Redesigning a minibinder against ribosomal protein L24

A methionine sits on a strand of 50S ribosomal protein L24 from Proteiniclasticum sp. QWL-01, in a patch of nonpolar side chains bordered by lysines and glutamates. This protein is the target, and a 94-residue minibinder lays its first and third helices across the patch. All structures and binding effects here are computed, not measured, and may be mistaken.

Target sequence: MHVRKNDKVVVISGNDKGVKSEILEAHPKKGTVLVKDVNIVTKHLKASKNAMKSEIVKMEAPINSSKVMLWCETCKKGVRPSYRFREDGAKVRYCKACDSEL

Starting binder sequence: GEEEEEEDFYEFVNFILRRTAYRLFDRIVEEYGASEKVKRKVRRRLEREIAKSEKYLRENTSPKTSEEETFEIEFDLLEKIRDAMIEVIEEALQ

Structure prediction before any mutation:
């Protein structure tokens, strides 16, 4: 999966196309992510004796990770990461256009 | 492996539950104008109910449980969590 928790991303398809936000949580095995304020679903919690009226709950529902790209702040666009090794041997993600680490 | 997949699943569903429960907490304490003392009591009860709910999810769902069924279980748990928080607030107002 090209994204992970806390990445800055942009939505590239669907009703939320163009929205810039962050990854709240990822599910690598299903290939889905939760993106803050993206794919919001609304659900009603039933009234009860303690809660005399129904409550409305809004939450992010998962979207396929293919619907997001990493946001490169320097280039001001969504990018797919490229990979390289630093001098210390660590594998890092970077933007091929501007050479920034992502 | 299969154990790693199970933990990834529960990390994901527990995140959804906890995030939503705390959004409810914020709305409820604001709606009732709860003092800081009452907020602390509600938060303690909330954490107990979240722990019970996480245990329930682990016992009643798996990575093979459909997304629709999992969300229905989570919403049922959220109804109970909401009721528990309101109970604490109403007791504190008496």

Each round mutates the parent, meaning the best design so far, and is compared with it. Mutations are always in the binder.

Round 1. D83S is worth a look, because it leaves predicted binding about where it was. In helix 3, D83 hydrogen-bonds to S48 and rests against N50, both in a target loop. Serine hydrogen-bonds to both residues, which suggests that a small polar group can serve here without a charge. The starting design remains the parent.

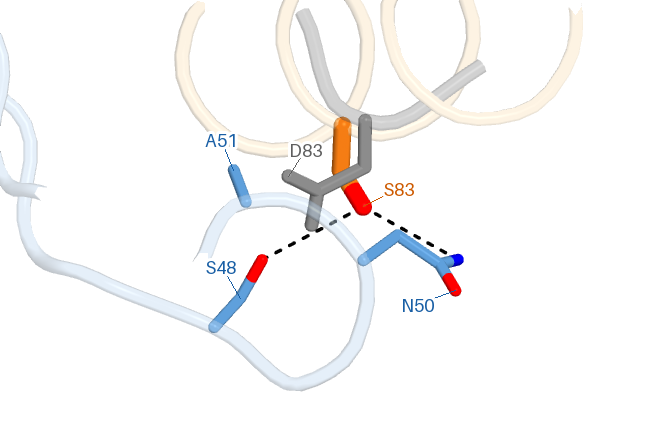
D83S beside target S48, N50 and A51, with the old side chain in gray, the new one in orange and target residues in blue. These views use one predicted model apiece and draw its polar contacts as dashes; a bond that most other predictions lack is treated as absent in the text.

Round 2. Put simply, D8E with I16Q is predicted to make the binder hold the target more tightly. Both lie in helix 1. D8 only grazes target K29, whereas glutamate, one methylene longer, lies along H27, P28 and K29 and hydrogen-bonds to H27 and the K29 backbone. Q16 keeps isoleucine's contacts with target L34 and M59, and its amide adds a hydrogen bond to the E60 backbone. Either mutation could account for the gain, and both are carried forward.

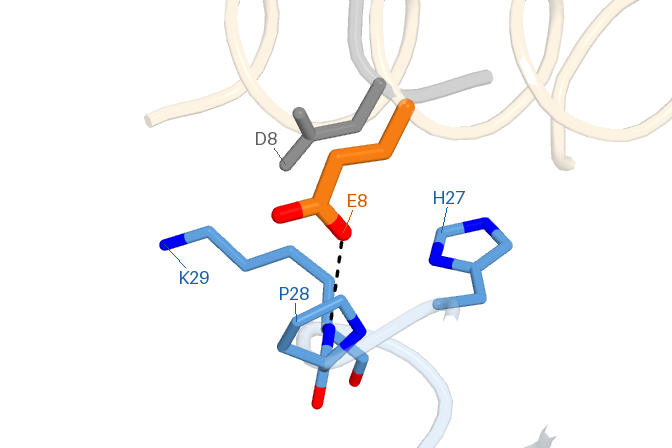
D8E with target H27, P28 and K29.

Round 3. For the E74R variant, the modelled interface binds worse. E74, in helix 3, just brushes target M59. Arginine finds no stable partner, and binder Q16 loses its own contact with M59. A long, positively charged side chain probably makes a poor neighbor for the methionine. The parent is kept.

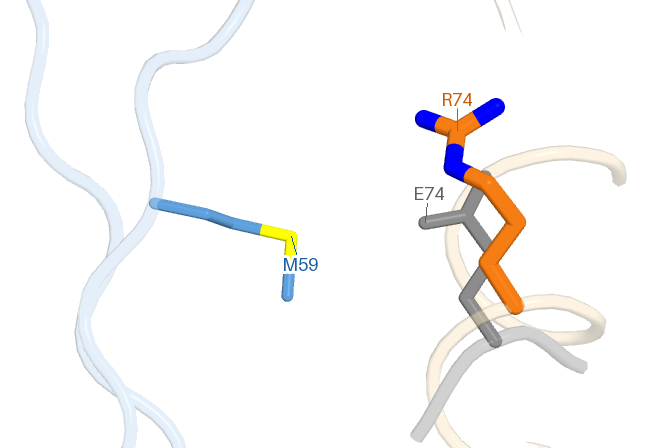
E74R with target M59.

Round 4. In predicted binding, F9L with F75W makes the binder inferior to the parent. Position 9, in helix 1, only skims target H27 with either side chain. In helix 3, F75 lies against target V41, K43, L45, V57 and M59, and tryptophan keeps all of these except V41. The larger ring may fit this surface less well, though its effect cannot be separated from that of F9L. Neither is retained.

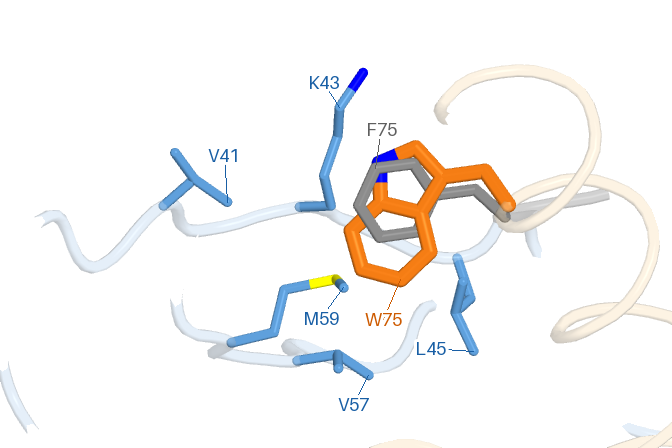
F75W with target V41, K43, L45, V57 and M59.

Round 5. With R23Y on the binder, computed affinity decreases. R23 reaches from helix 1 to hydrogen-bond with the backbone of target K58. Tyrosine trades this for packing against V57, and binder R27 loses its bond to the I56 backbone. This stretch of strand seems better served by a flexible hydrogen-bond donor than by a ring. R23 stays.

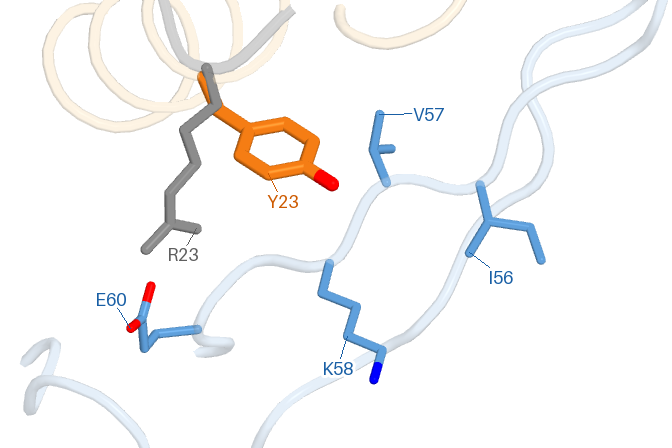
R23Y with target I56, V57, K58 and E60.

Round 6. Carrying E5W and I86V, the binder is expected to bind much as before. Near the start of helix 1, E5 lies against target K29, and tryptophan extends the contact to K30. At the other end of the site, valine touches target N50 and A51 just as I86 does. These peripheral positions appear tolerant, unless opposing effects cancel. The parent is unchanged.

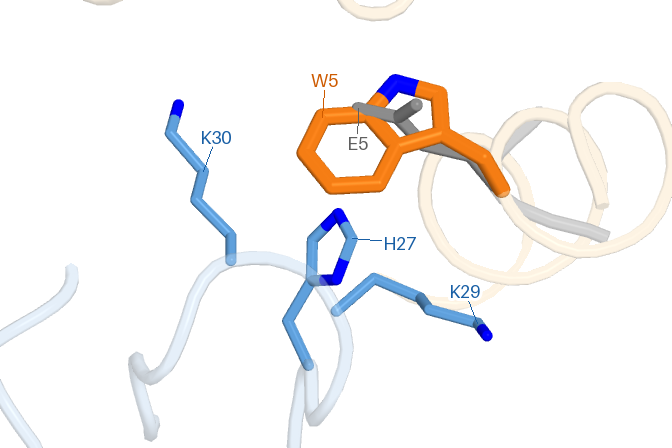
E5W with target H27, K29 and K30.

Round 7. E74I deserves attention, because it improves predicted binding. Where glutamate hardly reaches target M59, isoleucine packs against it, although a few contacts elsewhere lapse. Together with round 3, this suggests that the methionine prefers a compact hydrocarbon neighbor to a charged one of either sign. E74I joins the parent.

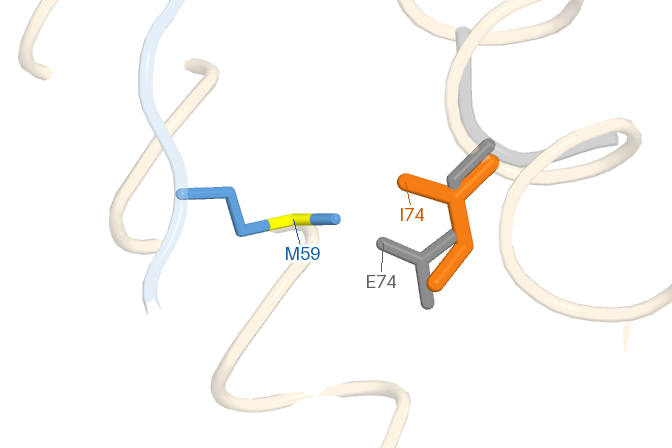
E74I with target M59.

Round 8. In short, E79W makes the binder grip the target more tightly in the prediction. E79, in helix 3, lies against target L45 and K46 and hydrogen-bonds to the K46 backbone. Tryptophan preserves these interactions and also reaches S48. Its indole offers both a broad nonpolar face and a hydrogen-bond donor, which plausibly suits the junction of strand and loop. Binder R27 also gains a salt bridge to target E55. E79W is carried forward.

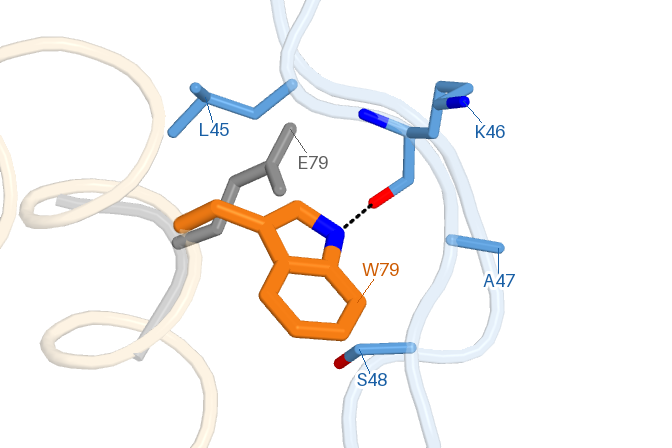
E79W with target L45, K46, A47 and S48.

Round 9. The L78F interface is predicted to bind less well. L78, in helix 3, touches target L45, and phenylalanine adds V57. However, binder L24 loses contact with L45, and binder R27 no longer packs against target E55 or bonds to the I56 backbone. The ring may gain its contact by crowding helix 1. Leucine stays.

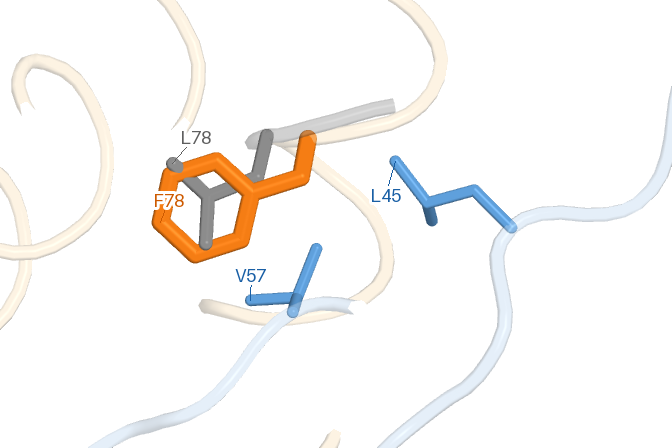
L78F with target L45 and V57.

Round 10. As far as computed binding goes, E72R puts the binder on par with the parent. E72, in helix 3, forms a salt bridge with target K43, while arginine has no lasting target contact. The bridge apparently contributes little, as is common when water competes for both charges. E72 is kept.

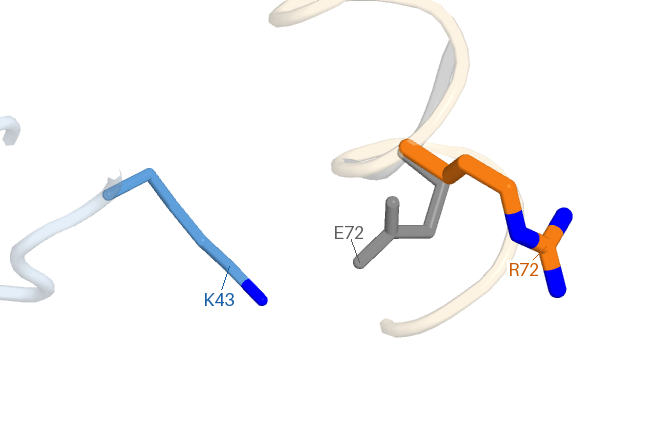
E72R with target K43.

Round 11. With F71M on the binder, predicted affinity increases. Phenylalanine and methionine at this helix 3 position touch the same target residues, V41, M59 and A61, and binder L24 and L78 actually lose contact with target L45. The contacts therefore do not explain the gain, though a flexible chain may fit more comfortably than a rigid ring. F71M enters the parent.

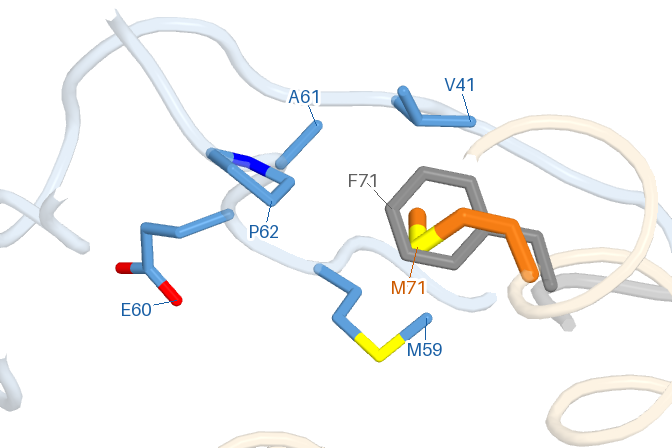
F71M with target V41, M59, E60, A61 and P62.

Round 12. Carrying E11S, the binder is modelled to bind about as readily as before. E11, in helix 1, sits near the like charge of target E25, and serine replaces that pairing with a hydrogen bond. The exchange looks favorable, but the repulsion may be weak to begin with. The parent stands.

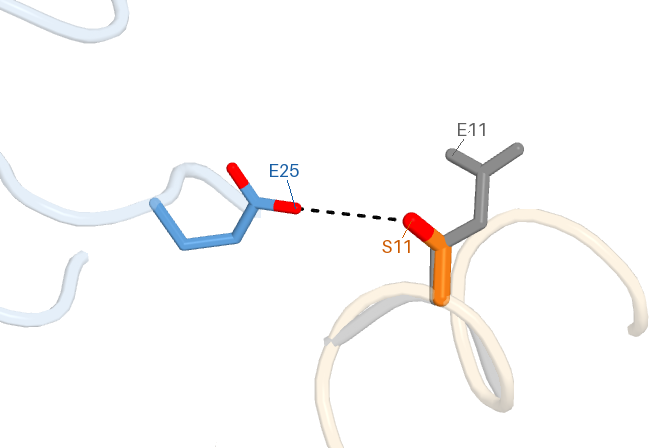
E11S with target E25.

Round 13. F75Y is worth a look, because it impairs predicted binding. Tyrosine keeps phenylalanine's contacts with target K43, V57 and M59 but loses V41, as tryptophan does in round 4. Here the mutation stands alone, so the cost traces to the added hydroxyl, which probably fits poorly on this largely nonpolar surface. F75 is retained.

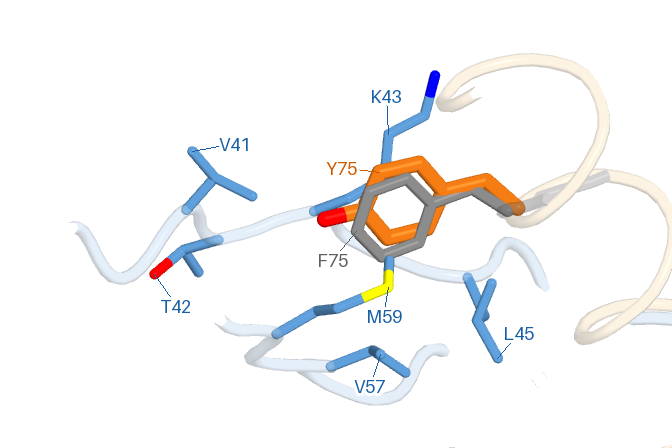
F75Y with target V41, T42, K43, L45, V57 and M59.

Round 14. Put simply, E11D with Q16D is predicted to make the binder hold the target far less tightly. D11 leaves the vicinity of target E25 and finds no steady partner. D16 gives up glutamine's contact with target L34 and its bond to the E60 backbone, pairing instead with K43 as the binder shifts position. Binder E8 and F12 lose contacts too. Aspartate's side chain is charged and cannot donate a hydrogen bond, so Q16D is the likelier cause, but neither mutation is tested alone. Both are dropped.

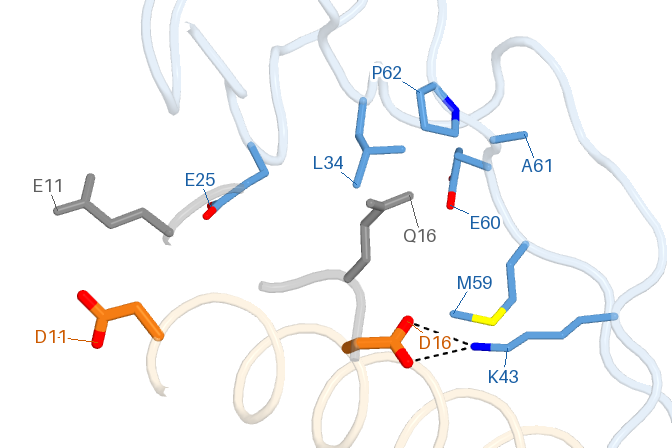
Q16D and E11D with target E25, L34, K43, M59, E60, A61 and P62.

Round 15. For the E67Q variant, the computed interface binds about the same. Glutamate and glutamine in helix 3 both rest on target P62, so shape presumably matters more than charge here. A new hydrogen bond from the backbone of binder P63 to target K30 brings no clear benefit. The parent is kept.

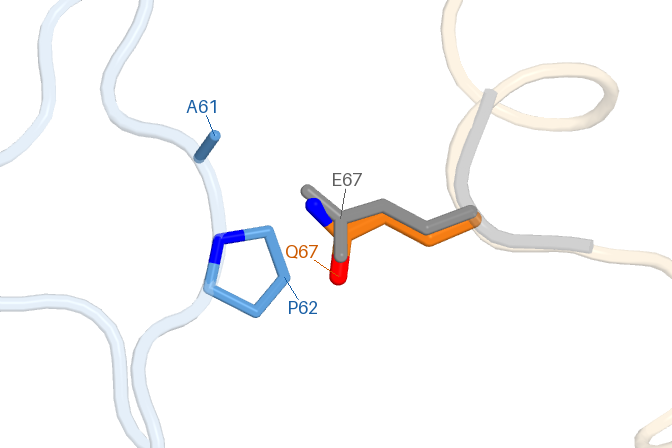
E67Q with target A61 and P62.

Round 16. In expected binding, R27E with E31R leaves the binder level with the parent. In helix 1, R27 pairs with target E55 and bonds to the I56 backbone, while E31 pairs with target K53. After the swap, E27 has no stable contact and R31 takes over the salt bridge to E55, which may offset the losses. Neither mutation is adopted.

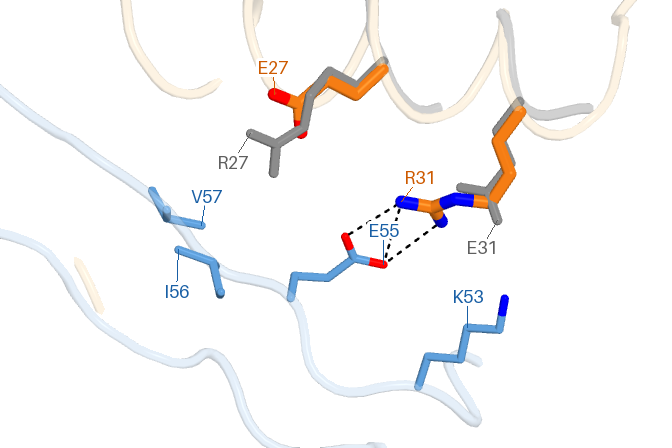
R27E and E31R with target K53, E55, I56 and V57.

The best design is the one from round 11, carrying D8E, I16Q, F71M, E74I and E79W. It is predicted to bind far better than the starting design, and its interface is modelled with confidence.

Final binder sequence: GEEEEEEEFYEFVNFQLRRTAYRLFDRIVEEYGASEKVKRKVRRRLEREIAKSEKYLRENTSPKTSEEETMEIIFDLLWKIRDAMIEVIEEALQ

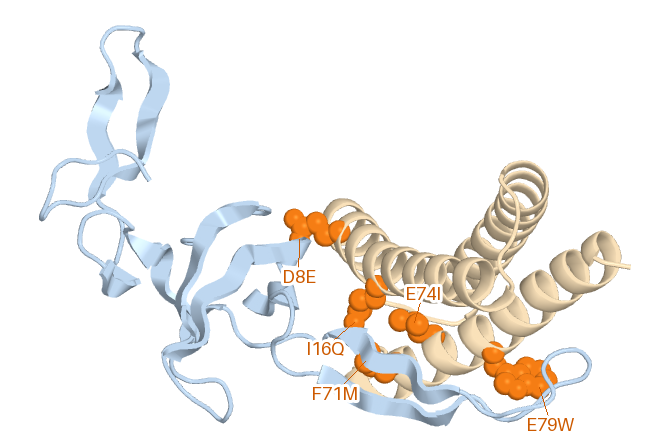
The final complex, with the target in pale blue, the binder in pale orange and side chains that differ from the start as orange spheres.

The predictions favor a binder that covers target V41, V57 and M59 with well-fitted nonpolar side chains from helix 3: methionine at 71, isoleucine at 74 and phenylalanine at 75. Tryptophan at 79 extends this cover over target L45 and the adjoining loop. In helix 1, F12 and F15 lie against target E25 and L34, though neither is varied. Around them, the predictions favor polar side chains long enough to reach the target backbone or its charges: glutamate at 8 with glutamine at 16, supported as a pair, and arginine at 23.

They disfavor arginine at 74, tyrosine at 23 or 75, phenylalanine at 78, F9L combined with F75W and, most strongly, aspartates at 11 and 16 together. Changing the charge at binder positions 67, 72 and 83, or placing serine at 11, makes little predicted difference, so close fit around the target's methionine appears to matter more than charge matching at the rim.